# Fitting an antibody to a Roadblock/LAMTOR2 domain

A surface that mixes charged and hydrophobic groups poses a chemical problem: a binder must cover the nonpolar side chains without stranding charges or backbone groups away from water. Here that surface belongs to a Roadblock/LAMTOR2 domain-containing protein from candidate-phyla bacteria, and the binder is an antibody Fv. Every structure and binding outcome described is computed rather than measured.

Target: MKIDDFTKIPRVLGAGLVSEDGFIIEGQAKFEYDTEKLGAIAARVVNRIKNSLGVAKASAIIYTKDNVLFLRDSADGIAFVICQKDANVGLVKIRLDKFA

Starting antibody: VH: QVQLQQSGAELAKPGASVNLSCKASGYTFTDYLMHWVKQRPGQGLEWIGYIDPQTGDISYNQQFKDKATLTADKSSSTAYMQLSRLTYEDSSVYYCARSALITFASPGGFDVWGTGTTVTVSS VL: DVLMTQIPLSLPVSLGDQASISCRSSQNSDDPFLLNPVEWYLQKPGQSPKLLIYKTSNRASGVPDRFSGSGSGTDFTLKISRVEAEDLGVYYCFQARPGSSTFGSGTKLEIK

This is the structural model for those sequences.
Amino acid sequence: MKIDDFTKIPRVLGAGLVSEDGFIIEGQAKFEYDTEKLGAIAARVVNRIKNSLGVAKASAIIYTKDNVLFLRDSADGIAFVICQKDANVGLVKIRLDKFA
Amino acid sequence: QVQLQQSGAELAKPGASVNLSCKASGYTFTDYLMHWVKQRPGQGLEWIGYIDPQTGDISYNQQFKDKATLTADKSSSTAYMQLSRLTYEDSSVYYCARSALITFASPGGFDVWGTGTTVTVSS
Amino acid sequence: DVLMTQIPLSLPVSLGDQASISCRSSQNSDDPFLLNPVEWYLQKPGQSPKLLIYKTSNRASGVPDRFSGSGSGTDFTLKISRVEAEDLGVYYCFQARPGSSTFGSGTKLEIK
């Protein structure tokens, strides 16, 4: 399953894969997202969790006013998925766990 | 070649409903969002909403949420818009237009438009 | 609701003139993850609109380099360096936002 396939899930607005240093590798979206900001945030959050807790892998689900953001370590980089608030969080998480 | 073929002109009475169609050809229908746009005679463009044919997700302009109903049929590669409870103010040309999903390296925008369907509401 | 205001509403020019059209959105995006770029469209009489500029400054395929777009935040501009007869028509800016995409009011480019 490619990260681009996440936009085929209802209520998903965009998905992408970033390197450990925060550069966008691939992805797609329904709106123009700031990929530099997203990459930097994804790398910073995941790396801070890993370093602070002393773990090899980390993930996060972040709720904002308008969106749900998923971040997850994977073999190919850090995955992010941006969803509407009414997205099926469980479905997105299950699909993201299978990503890698 | 990529085309959006819209249904023919509609004549309707106040209070009625009409169904407009937009048939896509020359590309993979489910890879693009389908938008609808209204233009009254001699006036500007108004965005009505879009449908994602892959997921069924719909987004409406708030002004049209009680007027327009968007659907899509994957098997026929056709998007539909129903306009309900027609008034004289609904007399317009209605366009469909596609937009690509934005890859982080590729363009966006409405790159292909239909030729428009004229709806006339009169008694 | 977001309004897109275009100035001027009518822009009379002579062929060969430079033209400049402004588009202003009524508010900044509240979503910290979105860029809210502007697209520009030209509609000639009796025709469907045609995409000229996407992502604020990128020319669509086949659009001459005399067209340029710029801007950020709430203020955006389309410039035509030397107006030709084929450039006449109505120009619209457009901004996509979740749930509130909107066209500008339009600017008619016409001969003096």

Numbering runs sequentially along each chain, without an antibody scheme. Each design modifies the parent sequence, meaning the best found so far.

## Heavy-chain L33D with light-chain P98L

Heavy-chain L33 rests against target K30, and light-chain P98 against target F31. Replacing both is predicted to disfavor binding, so the parent sequence stands.

The aspartate forms a salt bridge with target K30, but heavy-chain D57 loses its own, suggesting that one ion pair merely displaces another. The new leucine lies against target E32 and Y33. Either replacement could be responsible.

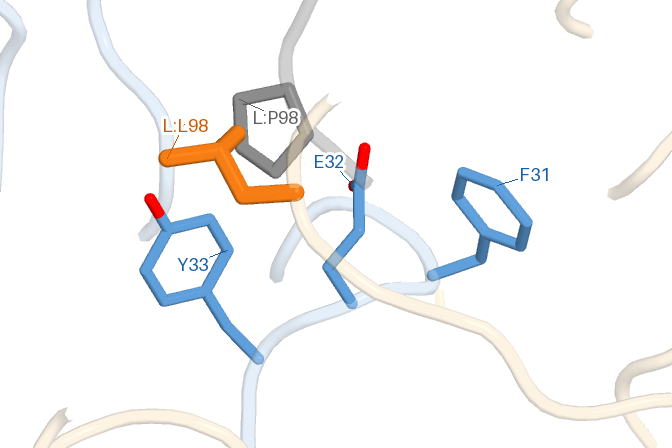
Light-chain P98L near target F31, E32 and Y33, with the old side chain gray, the new one orange and target residues blue. In every panel, a dashed line is a polar contact in that particular model; the text follows the consensus of the predictions, so the two can differ.

## Heavy-chain T103R with light-chain A96L

Heavy-chain T103 grazes target G27 and Q28, while light-chain A96 touches target F31. With both replacements in place, the binder is predicted to match the parent sequence, which is retained.

The arginine pairs with target D4, and the leucine keeps the F31 contact. The salt bridge may only repay the cost of desolvating its charges.

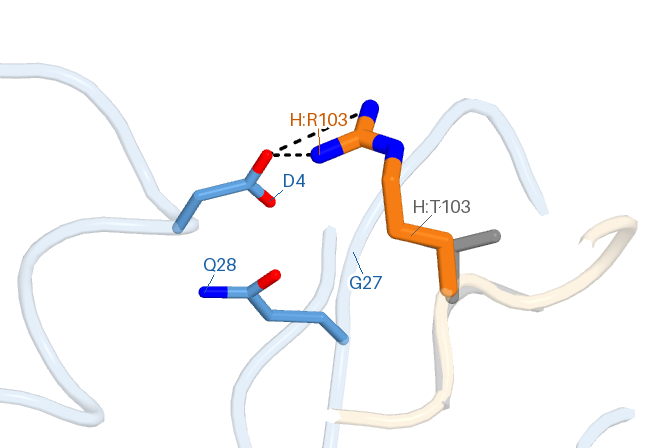
Heavy-chain T103R with target D4, G27 and Q28.

## Light-chain P37K

Light-chain P37, in CDR-L1, sits against target E32. Given P37K, the model expects improved binding, and the replacement is carried forward.

The lysine still touches E32. No salt bridge appears, but a positive charge near this acidic side chain plausibly helps, as might release of proline's backbone constraint. The gain comes despite light-chain D31 now approaching the like-charged target D66.

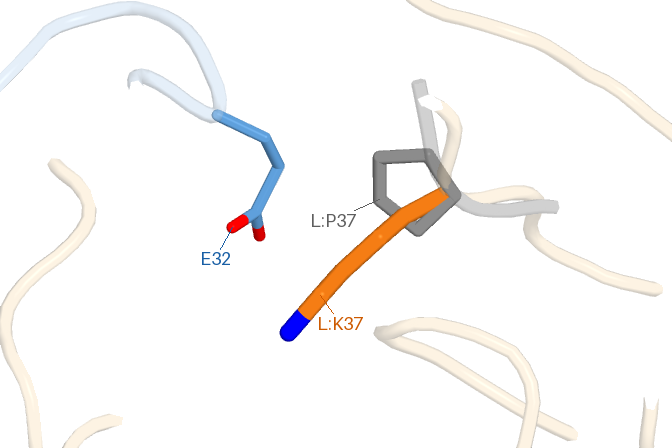
Light-chain P37K beside target E32.

## Heavy-chain F104L/G108S with light-chain A96L

In CDR-H3, heavy-chain F104 covers target I24 and E26, while G108 has no stable contact. Light-chain A96 meets target F31. The binder carrying all three replacements outperforms the parent sequence in predicted binding and takes its place.

Heavy-chain S108 hydrogen-bonds to target E32, heavy-chain L104 retains target I24, and light-chain L96 stays against target F31. A further polar partner for E32 is an attractive explanation, although its contribution is not isolated.

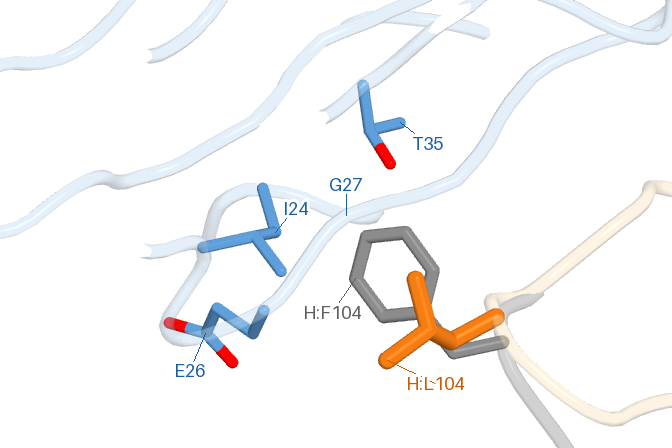
Heavy-chain F104L with target I24, E26, G27 and T35.

## Light-chain D30P

Light-chain D30 only brushes target D66. D30P has a neutral influence on predicted binding and is not kept.

The proline makes no lasting target contact. This position probably lies too far toward the rim for removal of its charge to matter.

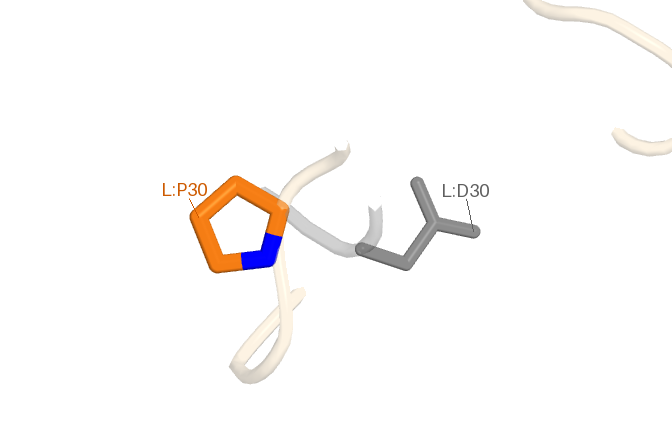
Light-chain D30P, with no target residue near enough to draw.

## Heavy-chain D57L

Heavy-chain D57, in CDR-H2, touches target P10, hydrogen-bonds to the R11 backbone and forms salt bridges with R11 and K30. With D57L in place, the modelled binder falls far below the parent sequence.

Leucine lies against target R11, K30 and Q84 but supplies none of those polar bonds, and heavy-chain T55 loses target P10. Nonpolar contact apparently cannot substitute for a carboxylate between two basic residues.

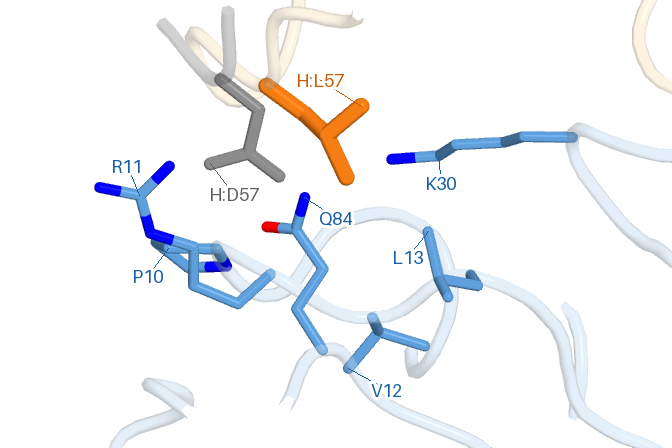
Heavy-chain D57L among target residues including P10, R11, K30 and Q84.

## Light-chain F33H/L35N/P98K

Light-chain F33 nestles among target Y33, L38, I41, T64 and I82. Light-chain L35 lies along target E32 to D34, bonding to the E32 backbone, and light-chain P98 touches target F31. Given these replacements, the model expects greatly diminished binding.

Of that hydrophobic patch, histidine keeps only Y33 and L38. Asparagine loses the backbone bond and almost all contact. The lysine gains a salt bridge to target D66, but the loosened hold of CDR-L1 probably outweighs it.

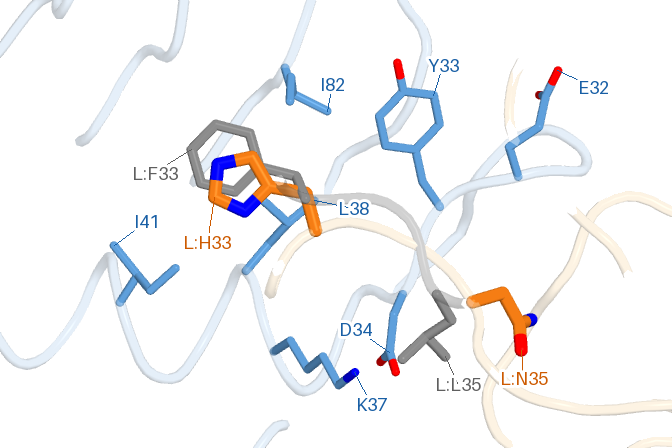
Light-chain F33H/L35N with target E32, Y33, D34, K37, L38, I41 and I82.

## Heavy-chain Q54R with light-chain L35F/R97K

Heavy-chain Q54 touches target K8, light-chain L35 follows target E32 to D34, and light-chain R97 skims target F31. This design underperforms the parent sequence in predicted binding by a wide margin.

The new arginine hydrogen-bonds to target T7 but approaches the positive K30. The phenylalanine keeps the backbone bond to target E32 without packing against it, and heavy-chain T55 leaves target I9 and P10. Repulsion and disturbed packing may both contribute.

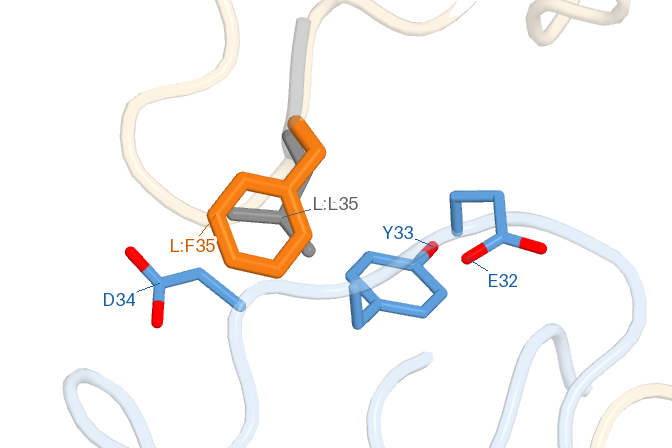
Light-chain L35F alongside target E32, Y33 and D34.

## Heavy-chain A105N/F110M

Neither of these CDR-H3 residues makes a persistent target contact. A105N/F110M is predicted to favor binding, and both replacements join the parent sequence.

The new residues also stay clear of the target, and heavy-chain L101 loses its contact with target K30. The contacts do not explain the gain; an effect on loop shape is possible.

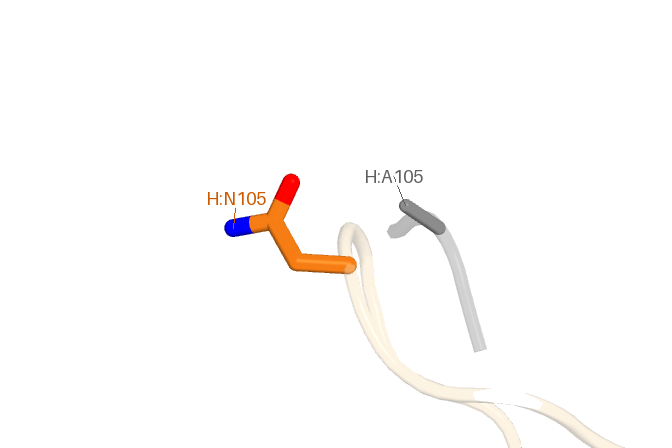
Heavy-chain A105N, with no target residue within drawing distance.

## Light-chain L35P/P98T

Light-chain L35 bonds to the target E32 backbone and touches Y33 and D34; light-chain P98 meets target F31. With L35P/P98T in place, the modelled binder appears to match the parent sequence, which stays.

Proline, which lacks an amide hydrogen, loses the backbone bond, while threonine touches target L13 and F31. Compensation may come from a new backbone bond between light-chain P32 and target D34, and a salt bridge between light-chain D30 and target K37.

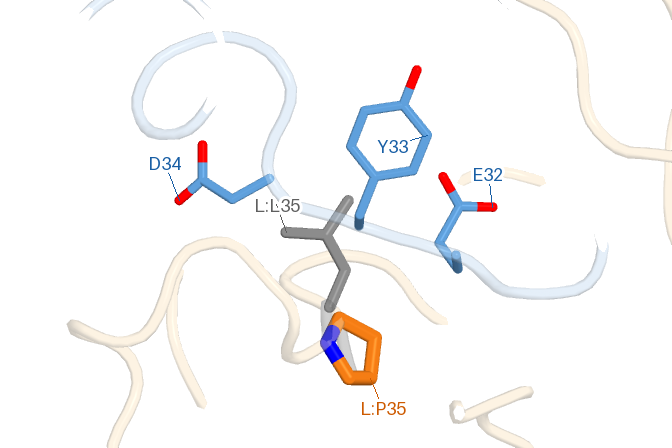
Light-chain L35P with target E32, Y33 and D34.

## Heavy-chain Y50M with light-chain F33I

Heavy-chain Y50 leans on target F31, and light-chain F33 contacts target Y33, L38, T64 and I82. Given both replacements, the model expects essentially unaltered binding, and neither is adopted.

Methionine preserves the F31 contact. Isoleucine keeps target Y33 and L38, along with the backbone bond to D34. In this combination, nonpolar side chains seem adequate stand-ins for the two rings.

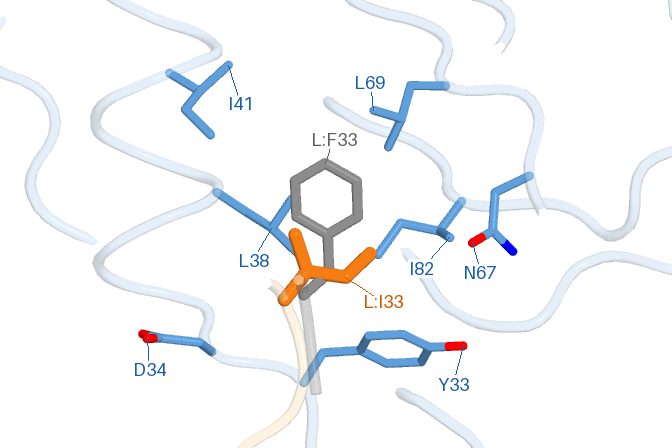
Light-chain F33I near target residues including Y33, D34, L38 and I82.

## Heavy-chain L104F with light-chain S29P/L96A

Heavy-chain L104 touches target I24 and E26, light-chain L96 touches target F31, and light-chain S29 has no regular partner. The binder carrying these replacements, two of them reversions, underperforms the parent sequence in predicted binding.

Phenylalanine additionally reaches target G27 and T35, and alanine still meets F31, but heavy-chain T103 loses target Q28. The result is consistent with a benefit from one or both leucines, though the proline could also be at fault.

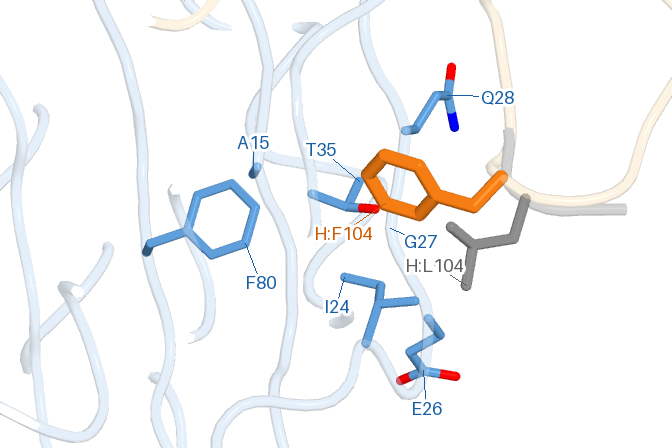
Heavy-chain L104F near target residues including I24, E26, G27, Q28 and T35.

## Heavy-chain Y50W/T55L with light-chain F33M

Heavy-chain Y50 contacts target F31, heavy-chain T55 contacts target K8 and P10, and light-chain F33 occupies the hydrophobic patch. Together, the replacements are predicted to disfavor binding.

Tryptophan adds target K30, leucine adds target I9, and methionine remains against target Y33 and L38. However, heavy-chain D57 loses target P10 and its salt bridge to K30. Extra bulk in CDR-H2 may disrupt that polar network.

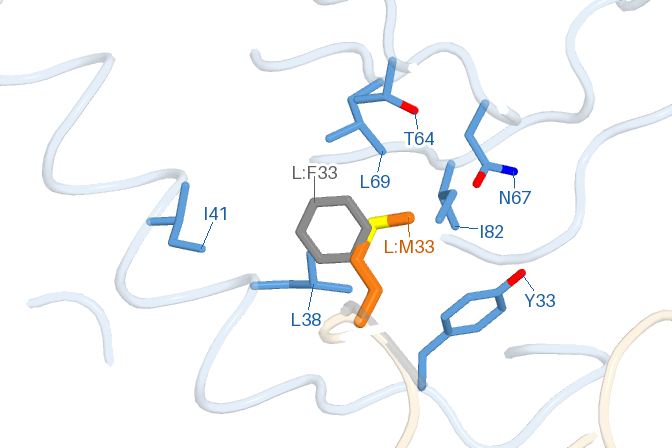
Light-chain F33M among target residues including Y33, L38, N67 and L69.

## Heavy-chain L101S with light-chain F33L/K55W

Heavy-chain L101 rests on target T7 and Q28, light-chain F33 sits in the hydrophobic patch, and light-chain K55 forms a salt bridge with target E32. With these replacements in place, the binder is predicted to fall far short of the parent sequence.

Serine retains only target Q28, leucine keeps most of the patch, and tryptophan finds no stable contact. Losing the ion pair is a likely cost, even though heavy-chain Y50 now hydrogen-bonds to target E32, but the three effects cannot be separated.

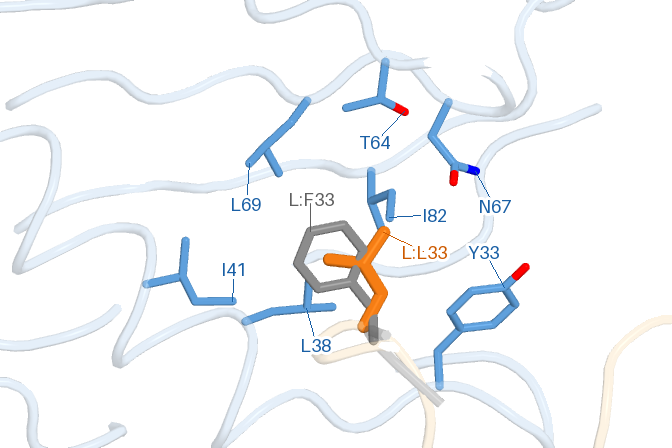
Light-chain F33L near target residues including Y33, L38, T64 and I82.

## Heavy-chain L101V

Heavy-chain L101 spans target T7 and Q28. Given L101V alone, the model expects diminished binding.

Valine keeps Q28 but loses T7, and heavy-chain T103 also parts from target Q28. The shorter, β-branched side chain probably lacks the necessary reach, which suggests that serine here also costs something in the preceding design.

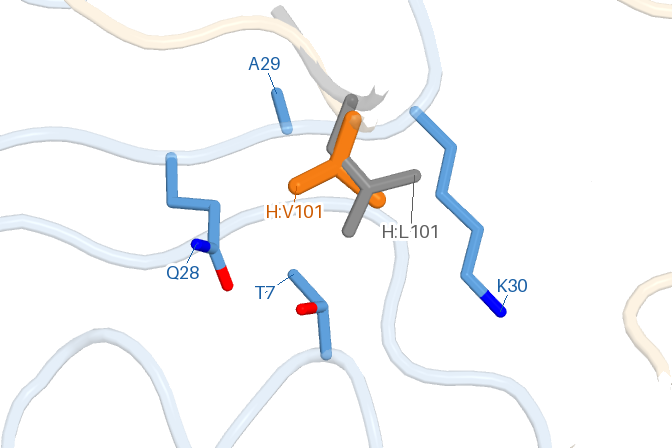
Heavy-chain L101V with target T7, Q28, A29 and K30.

## Heavy-chain T103S

Heavy-chain T103 lies against Q28 in a target strand. The binder carrying T103S matches the parent sequence in predicted binding and is set aside.

Serine maintains the contact while neighboring packing shifts, so threonine's methyl group appears dispensable.

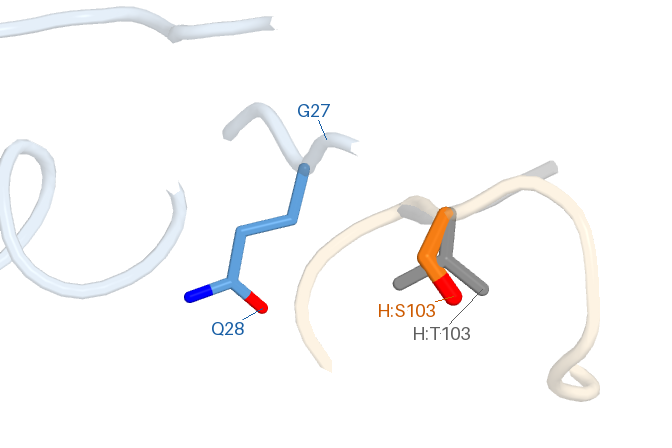
Heavy-chain T103S beside target G27 and Q28.

## Light-chain P32F

Light-chain P32 hydrogen-bonds through its backbone to target K37. P32F has a neutral influence on computed binding, leaving the parent sequence unchanged.

The bond survives, and the ring settles against K37 and I41 on a target helix. This added packing may be too exposed to bring a net benefit.

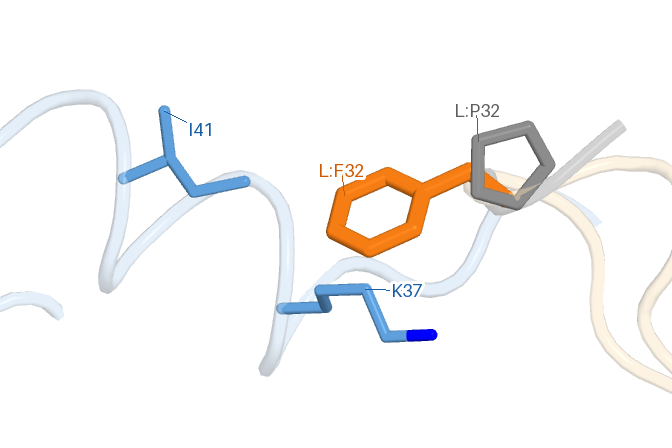
Light-chain P32F with target K37 and I41.

## The resulting antibody

The best design carries heavy-chain F104L/A105N/G108S/F110M and light-chain P37K/A96L. It is predicted to bind far better than the starting antibody, and its interface is modelled with confidence.

Final antibody: VH: QVQLQQSGAELAKPGASVNLSCKASGYTFTDYLMHWVKQRPGQGLEWIGYIDPQTGDISYNQQFKDKATLTADKSSSTAYMQLSRLTYEDSSVYYCARSALITLNSPSGMDVWGTGTTVTVSS VL: DVLMTQIPLSLPVSLGDQASISCRSSQNSDDPFLLNKVEWYLQKPGQSPKLLIYKTSNRASGVPDRFSGSGSGTDFTLKISRVEAEDLGVYYCFQLRPGSSTFGSGTKLEIK

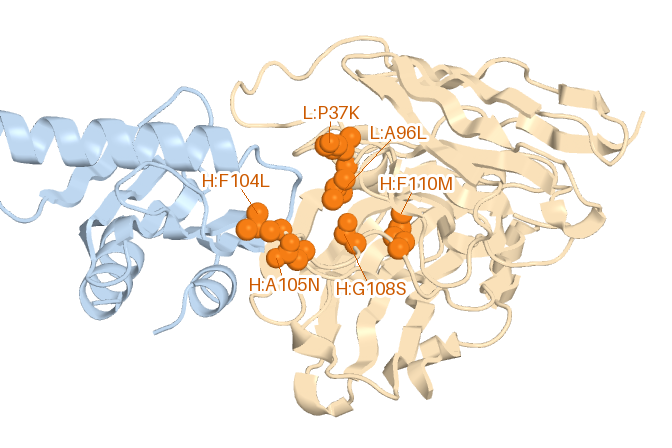
The whole final complex, with the target pale blue, the binder pale orange and side chains that differ from the start as orange spheres.

## What this target wants from a binder

The predictions favor complementary charges on either side of target F31. Heavy-chain D52 and D57 pair with target K30, and D57 also holds target R11. Target E32 is met by light-chain K55 and K37, and the favored sequence includes heavy-chain S108, although its hydrogen bond is not seen in the final model. Between these charged sites, heavy-chain Y50 and I102 and light-chain L96 and P98 surround the target's phenyl ring.

They also favor a hydrophobic residue at light-chain 33, against target Y33 and L38, and leucine's reach at heavy-chain 101. Leucine at heavy-chain 104 and the heavy-chain N105/M110 pair are supported only in combination. Backbone bonds from heavy-chain I102 and light-chain F33 and L35 align the loops with target A29, D34 and E32, respectively.

The models argue against making heavy-chain D57 nonpolar or shortening heavy-chain L101. With less certainty, because the replacements come in groups, they disfavor crowding CDR-H2, adding positive charge near target K30, removing light-chain K55 and making the CDR-L1 anchors polar. Extra contacts alone are no assurance of better predicted binding, especially when they come at the expense of existing polar partners.